Replacement trials on a nanobody against a HIT family protein from Pseudomonas

The target is a HIT family protein from Pseudomonas, and the binder is a nanobody.

Target sequence: MKIDPAFILHETEHWQLNHHLASRLPGYLMLGAKTPAHSLAHMPPAALAELGGLMAMTQRVMEAHLHPKWLYISRYGHMPGLPLHFHFIPVYDWVEQLFWRDERYRVLQ

Starting design: QVQLVESGGGLVQVGGSLRLSCVVSGSISGFLLMGWYRQAPGKRREMVADIFASGYTNYAGSVKGRFTISRDNAKKTSYLQMNNVKPEDTGVYYCRLISFGVYWGQGTQVTVSS

Backbone model:
């Protein structure tokens, strides 16, 4: 499946930063390795050398323009067969209000 | 280099419609947000509408239900459809693109006359 270029924010030799393709959470970003390695322990040294700076820059962009209440950076290992990737998950104040304080969701308890 | 060029501004009568366009040129492939801001004389520049790459949109309260932001990814273009315009909508309208950097257009004047 071809990724719409409008979702790709930045690329380096070893990494791609794009908006999450399926999520309805605005500003949810993915930083994915271009190598097929599934573990940081097996990443090329050049890819590792780029990683810290890319993560810091990504967080700076998100904080400056999205103003999330919280920002989570997560690496999950439950999807074998996919290249290693990091999730950058913005949690906005209105997201918290939507889920925890919305009467419609409380009746589903 | 990335350039944003707005077009479609001009004179419009109260209650009328106008469509603004913003074309992105240069070596950028995608974006986090595209948006429209406006500035009336003597006032600060204010957000009008934003659209994320995912299609999620936000609007200033003063324009909800009257303005619609959209995009055409193939043409690297954002649109602002302005309907039922009011005198308060007069100002210079700026396109903004946020990717790994922040980019602004030069602005296009919208003047609402009675």
């Amino acid at each position: 499946m071809k990724i719409d270029p409008a979702f790709i924010l930045h690329e380096t030799e070893h990494w791609q930063l794009n908006h999450h393709l399926a999520s309805r959470l605005p500003g949810y970003l993915m930083l994915g390795a271009k190598t097929p390695a599934h573990s940081l322990a097996h990443m090329p040294p050049a890819a590792l050398a780029e990683l810290g700076g890319l993560m810091a820059m990504t967080q700076r962009v998100m904080e400056a323009h999205l103003h999330p209440k919280w920002l989570y950076i997560s690496r999950y290992g439950h999807m074998p067969g996919l290249p290693l990737h990091f999730h950058f998950i913005p949690v906005y104040d209105w997201v918290e209000q939507l889920f925890w304080r919305d009467e419609r969701y409380r009746v589903l308890q | 280099q990335v350039q944003l060029v707005e077009s479609g501004g001009g004179l419009v009568q109260v209650g009328g419609s106008l469509r603004l366009s913003c074309v992105v040129s240069g070596s950028i492939s995608g974006f986090l947000l595209m948006g429209w801001y406006r500035q009336a004389p003597g006032k600060r520049r204010e957000m009008v509408a934003d659209i994320f790459a995912s299609g999620y949109t936000n609007y200033a309260g003063s324009v909800k239900g009257r303005f619609t932001i959209s995009r055409d990814n193939a043409k690297k273009t954002s649109y602002l459809q302005m309907n039922n315009v009011k005198p308060e909508d007069t100002g210079v309208y700026y396109c903004r693109l946020i990717s790994f950097g922040v980019y602004w257009g030069q602005g296009t004047q919208v003047t609402v006359s009675s």

All structures and binding outcomes below come from computation; none has been measured.

1. A change is made to the binder, which at this point is the starting design: S29D. S29 lies in the first CDR loop, where it rests against the target's P5 and its side chain hydrogen-bonds to the backbone of the target's I8. The predicted outcome for binding is a decline. The variant has no reliably modelled placement, so D29 cannot be assigned contacts. A likely reason is that a negative charge suits this spot less well than a small neutral side chain. The working design keeps S29.

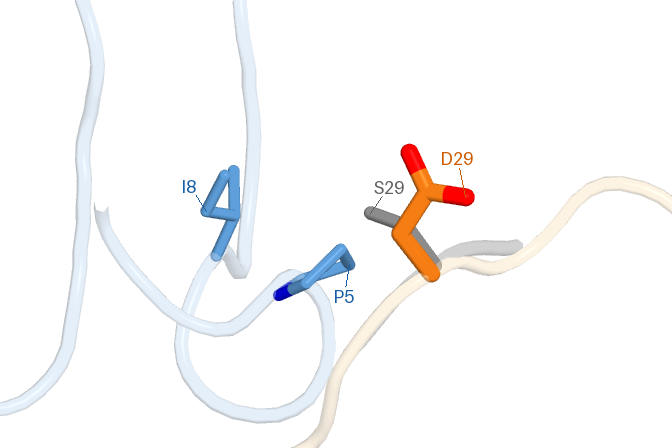
Close-up of S29D near target residues P5 and I8, with the old side chain in gray, the new one in orange and the target in blue. In every panel, a dashed line is a polar contact in that particular model; a bond that most other predictions lack is treated as absent in the text.

2. The second trial combines L32F + F100W + V102D. In the working design, L32 (first CDR) lies against the target's L66, F100 (third CDR) contacts H10, L17, M57 and V61 of the target, and V102 (third CDR) sits on its H65. Predicted direction of binding: downward. The model offers no dependable pose from which to read new contacts. Tryptophan is larger than phenylalanine and aspartate brings a charge, so either could disturb a largely nonpolar contact, but the trial cannot separate the three. None is kept.

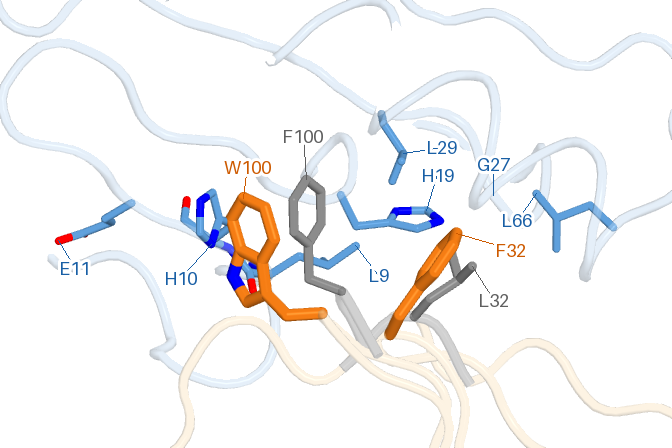
Close-up of L32F and F100W, laid onto the earlier design's pose, near target residues L9, H10, H19 and L66.

3. The next replacement is G30A, in the first CDR. G30 has no side chain; its backbone pairs by hydrogen bonding with the backbone of the target's I8. G30A appears strongly detrimental to predicted binding. No trustworthy pose is available for A30. The probable reason is size: even one added methyl group may crowd a place where the binder's backbone runs close to the target. G30 stays in the working design.

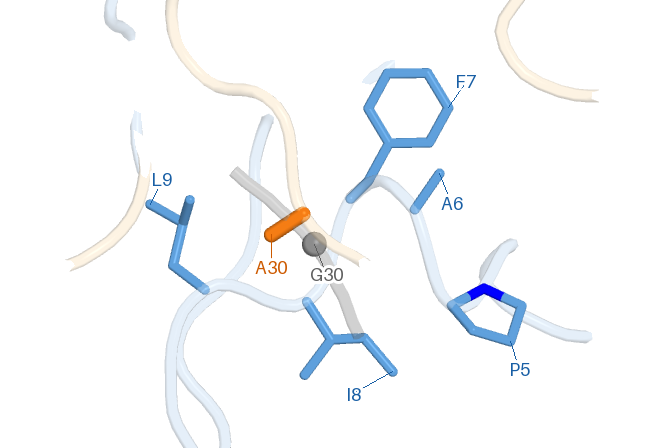
Close-up of G30A near target residues P5, A6, F7, I8 and L9.

4. This trial joins F31W + L32Y + F100R. F31 pairs through its backbone with the target's A6, L32 lies against L66, and F100 reaches H10, L17, M57 and V61. With the working design as the baseline, the combination is predicted to lower affinity for the target by a wide margin. Again the placement is too uncertain to give contacts. Arginine at 100 would set a positive charge among mainly nonpolar target residues, a plausible source of trouble, though the two first-loop replacements may share in it. All three are dropped.

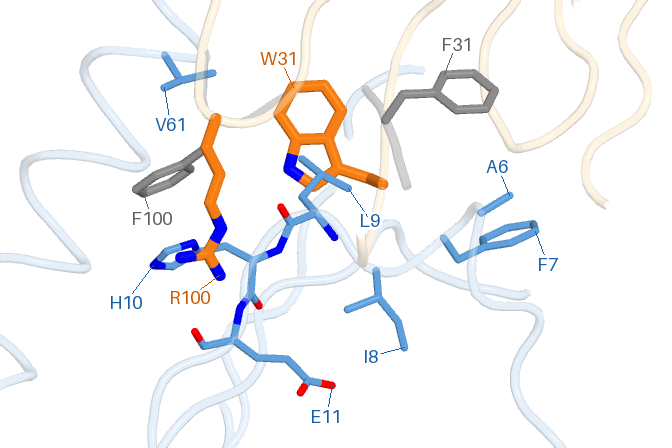
Close-up of F31W and F100R, laid onto the earlier design's pose, near target residues A6, I8, H10 and V61.

5. A change is made to the binder: A53P + Y56N + S99L. A53 and Y56 belong to the second CDR; A53 makes only slight contact with the target's A6 and F7, while Y56 lies against P26 and W94. S99, in the third CDR, hydrogen-bonds through its side chain to the backbone of the target's L9. The predicted outcome for binding is a steep decline, with no pose firm enough to interpret. Y56N gives up an aromatic ring and S99L a hydroxyl group, and either loss could matter; the trial does not say which does. The working design is unchanged.

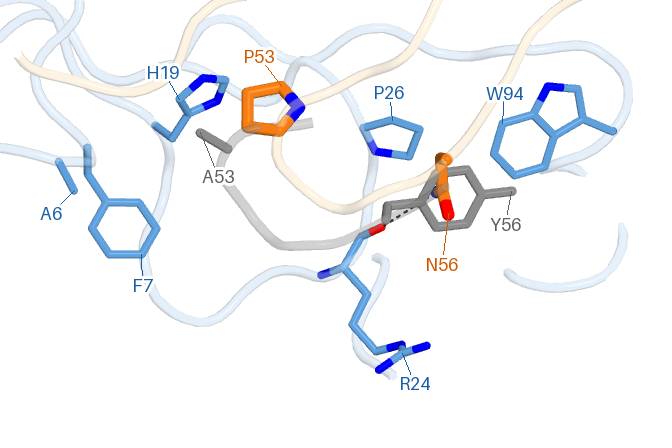
Close-up of A53P and Y56N near target residues A6, F7, P26 and W94.

6. Here Y56E is tried alone. Y56 holds the same contacts as before, with the target's P26 and W94. Predicted direction of binding: sharply downward. E56 has no placement that can be relied on. The likely reason is that a charged, non-aromatic side chain is a poor partner for a proline and a tryptophan. Y56 remains.

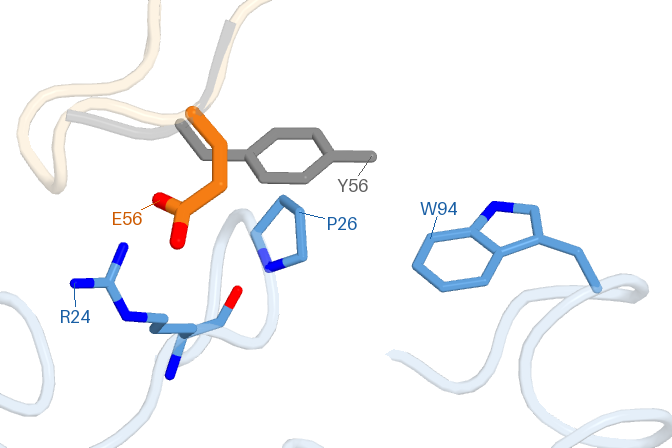
Close-up of Y56E near target residues R24, P26 and W94.

7. The replacement is F31L, again a single one. The contact listed for F31 is the backbone pairing with the target's A6. F31L appears highly detrimental to binding in the prediction, and the modelled position of L31 is not dependable. Leucine can in principle make the same backbone pairing, so the listed contact does not explain the result; loss of the aromatic ring is a possible cause. F31 stays.

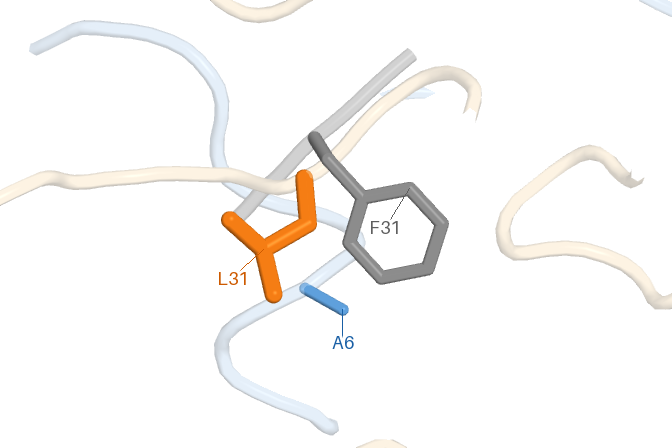
Close-up of F31L near target residue A6.

8. This trial brings together S29D + F31Y + A53L. S29 touches P5 and hydrogen-bonds to the backbone of I8, F31 pairs with A6 through its backbone, and A53 makes faint contact with A6 and F7, all on the target. With the working design as the baseline, the set is predicted to lower affinity for the target greatly. No usable pose results. S29D also accompanies a predicted decline when made alone, so its charge may contribute here, but the shares of F31Y and A53L are unknown. The working design is still the starting one.

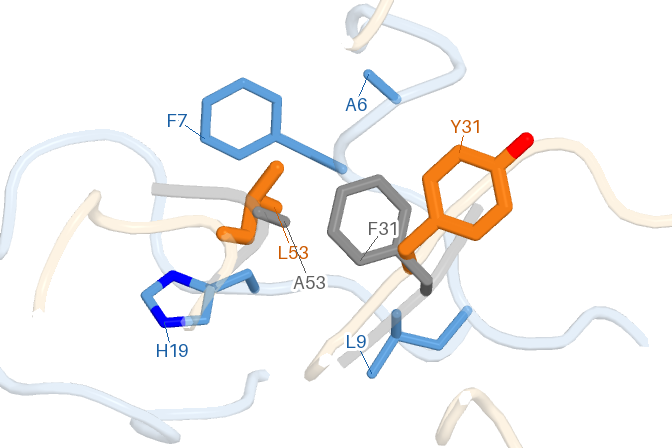
Close-up of F31Y and A53L near target residues A6, F7, L9 and H19.

9. A change is made to the binder: S54N. S54, in the second CDR, has only marginal contact with the target's F7 and H19. The predicted outcome for binding is a large improvement. N54 now rests on H19, and its side chain hydrogen-bonds to the backbone of the target's S23 and R24, while Y56 loses its contact with W94. The longer, polar amide probably reaches backbone groups that serine does not. S54N enters the working design.

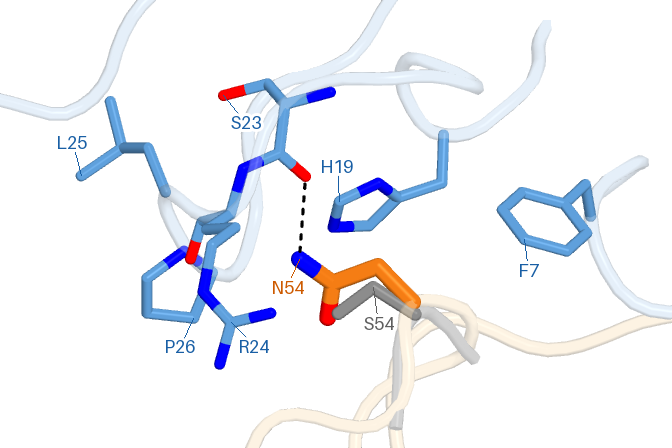
Close-up of S54N near target residues F7, H19, S23 and R24.

10. Next comes F52V, in the second CDR. F52 covers the target's P26, G27 and L66. Predicted direction of binding: downward, and by a large amount. V52 cannot be placed with confidence. Valine is nonpolar too, so the likely loss is one of size and aromatic surface. F52 is retained, beside N54.

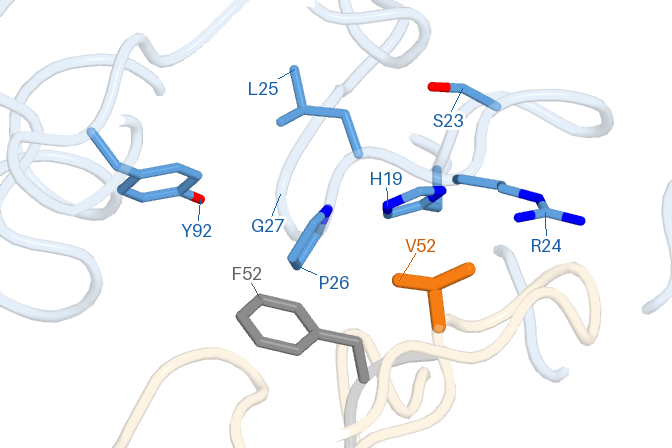
Close-up of F52V near target residues P26 and G27.

11. The trial is Y56I + S99M + F100I. Y56 now touches only the target's P26, S99 lightly meets L9 and V61, and F100 contacts H10, L17, M57 and V61. Together the replacements appear severely detrimental to predicted binding. I56 touches R24 and P26, M99 grazes V61, and I100 keeps M57 and V61 but not H10 or L17. Elsewhere, F31 gains a backbone hydrogen bond to H19 and N54 a contact with F7, whereas N54 leaves H19, S29 loses its hydrogen bond to I8, and G30 its backbone pairing with P5. These losses are in keeping with the decline, but no single replacement can be blamed. All three are set aside.

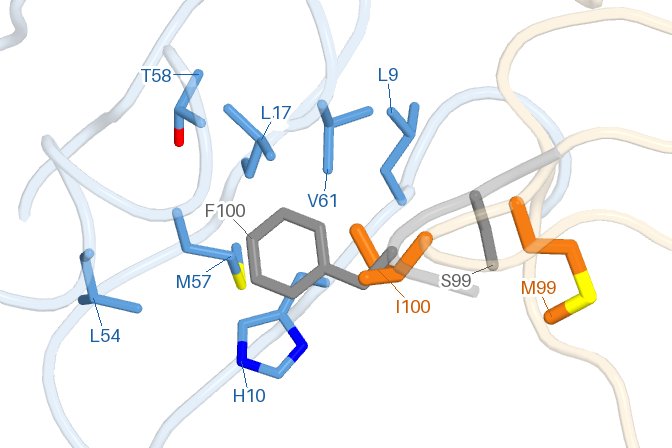
Close-up of S99M and F100I near target residues L9, H10, L17, M57 and V61.

12. Three replacements are made together: A53V + Y56F + V102E. A53 rests on the target's F7 and H19, Y56 on P26, and V102 just meets H65. With the working design as the baseline, the set is predicted to raise affinity for the target. V53 adds A6 to its contacts, F56 touches W94 as well as P26, E102 lies more fully against H65, and the side chain of F31 now meets A6. In exchange, S29 loses P5 and its bond to I8, and G30 its pairing with P5. Extra nonpolar surface in the second CDR is a reasonable explanation, though the credit belongs to the set. All three join N54 in the working design.

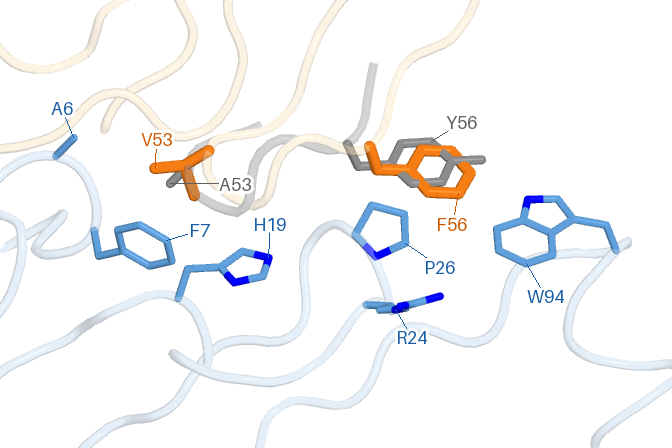
Close-up of A53V and Y56F near target residues A6, F7, H19, P26 and W94.

13. A change is made to the binder: V53A + N54R + F56V. V53 covers the target's A6, F7 and H19; N54 rests on H19 and hydrogen-bonds to the backbone of S23 and R24; F56 lies against P26 and W94. The predicted outcome for binding is a marked decline, without a credible pose. The set trims nonpolar bulk at 53 and 56 and trades a neutral amide for a larger positive charge at 54, so any of these may contribute. V53, N54 and F56 stay.

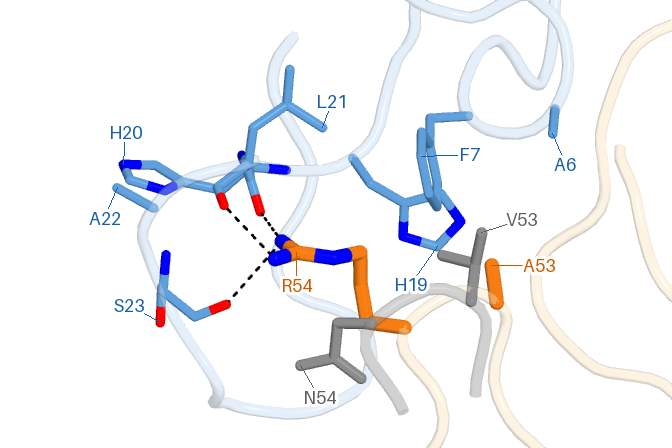
Close-up of V53A and N54R near target residues A6, F7, H19 and S23.

14. The replacement is G30V. G30 is again paired, backbone to backbone, with the target's I8. Predicted direction of binding: strongly downward. The model gives no secure position for V30. As with alanine, the added side chain probably needs room that is not there. Glycine is kept.

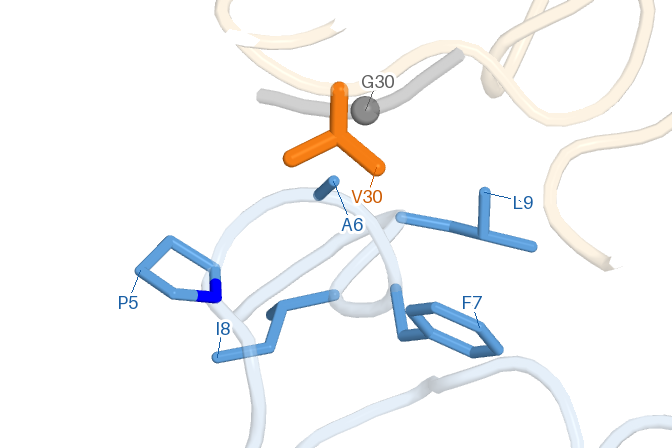
Close-up of G30V near target residues P5, A6, F7, I8 and L9.

15. F100L is tried alone. F100 contacts the target's H10, L17, M57 and V61. F100L appears beneficial to binding, by prediction. L100 touches L9, H10 and M57, so L17 and V61 drop from the list and L9 joins it. The contacts alone do not account for the gain; a smaller side chain that is still nonpolar may simply fit this region better. F100L is carried forward.

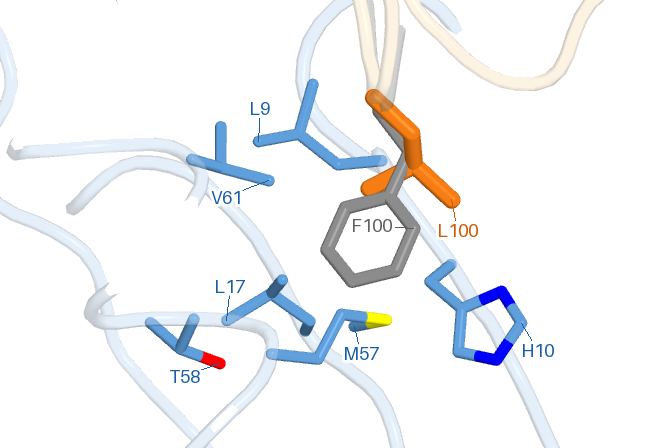
Close-up of F100L near target residues L9, H10, L17, M57 and V61.

16. This trial combines F31Y + S99T + E102P. F31 pairs with the target's A6 through its backbone and also rests its side chain there; S99 grazes V61, and E102 grazes H65. With the working design as the baseline, the set is predicted to lower affinity for the target substantially. Y31 keeps the backbone pairing and gains a backbone hydrogen bond to H19, but its side chain leaves A6. T99 still only skims V61, P102 sits on H65, and L100 gains V61. N54 loses its contact with H19 and its bond to R24, which may underlie part of the decline. The working design is unchanged.

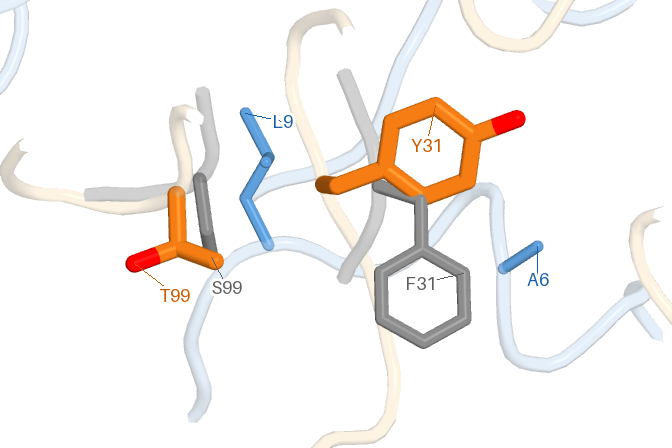
Close-up of F31Y and S99T near target residues A6 and L9.

17. A change is made to the binder: G30F + F31V + F56M. G30 lies lightly against the target's P5, A6, I8 and L9, F31 pairs with and rests on A6, and F56 covers P26 and W94. The predicted outcome for binding is a severe decline, and the pose is too doubtful to read. The set adds bulk at 30 and removes aromatic rings at 31 and 56; the effects cannot be divided. None is adopted.

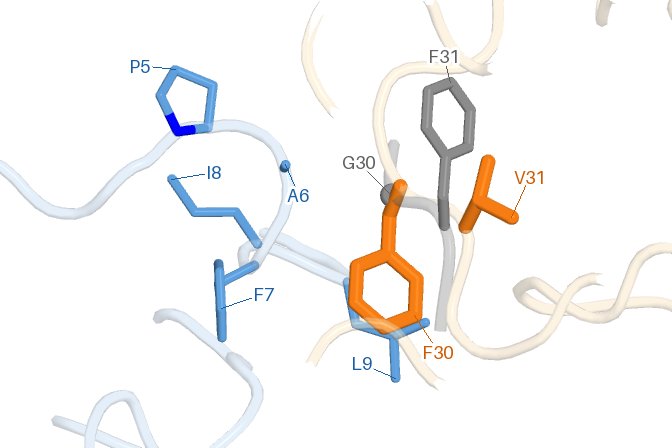
Close-up of G30F and F31V near target residues P5, A6, F7, I8 and L9.

18. The last trial is S29R. S29 now has only slight contact with the target's P5, I8 and L9. Predicted direction of binding: essentially none. R29 forms a salt bridge with the target's E11, as opposite charges allow, yet this brings no clear gain, perhaps because pairing exposed charges costs them contact with water. S29 stays.

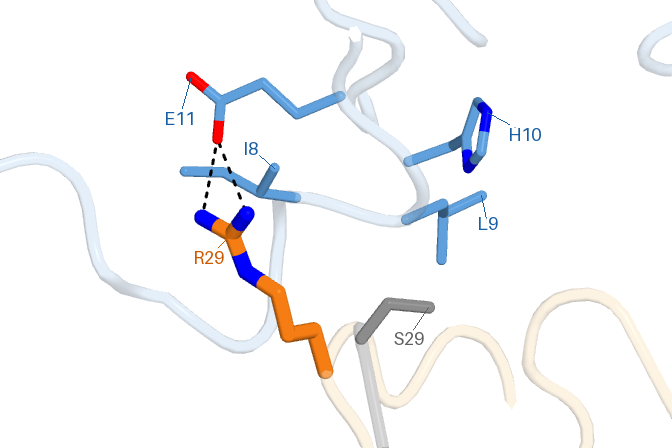
Close-up of S29R near target residues I8, L9, H10 and E11.

The best design overall is therefore the one reached in trial 15, which carries A53V + S54N + Y56F + F100L + V102E. It is predicted to bind far better than the starting design.

Final design: QVQLVESGGGLVQVGGSLRLSCVVSGSISGFLLMGWYRQAPGKRREMVADIFVNGFTNYAGSVKGRFTISRDNAKKTSYLQMNNVKPEDTGVYYCRLISLGEYWGQGTQVTVSS

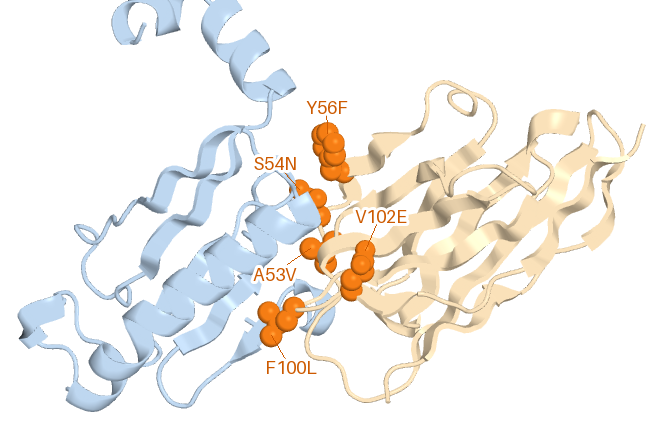
The whole final complex, with the target in pale blue, the binder in pale orange and the side chains that differ from the start as orange spheres.

What this target wants from a binder, as far as the predictions show, is a closely fitted first CDR and a largely nonpolar second CDR with one well-placed polar group. At 30 they favor glycine: alanine and valine each fail alone. At 31 they favor phenylalanine over leucine; tyrosine, tryptophan and valine appear only in losing sets. Position 29 tolerates serine or arginine, but aspartate is best avoided.

In the second CDR, F52 should remain large and aromatic against P26, G27 and L66. Asparagine at 54 has the clearest support, through its side-chain bonds to the backbone of S23 and R24. Position 56 calls for an aromatic residue facing P26 and W94, and glutamate there is disfavored. Valine at 53 looks useful over A6, F7 and H19, but it was tested only in company.

In the third CDR, leucine at 100 is favored over phenylalanine beside L9, H10 and M57. Tryptophan, arginine and isoleucine there appear only in losing sets, so the case against each is weaker. Glutamate at 102, near H65, belongs to a winning set but is unproven alone, and changes to L32 or S99 have never been tested singly.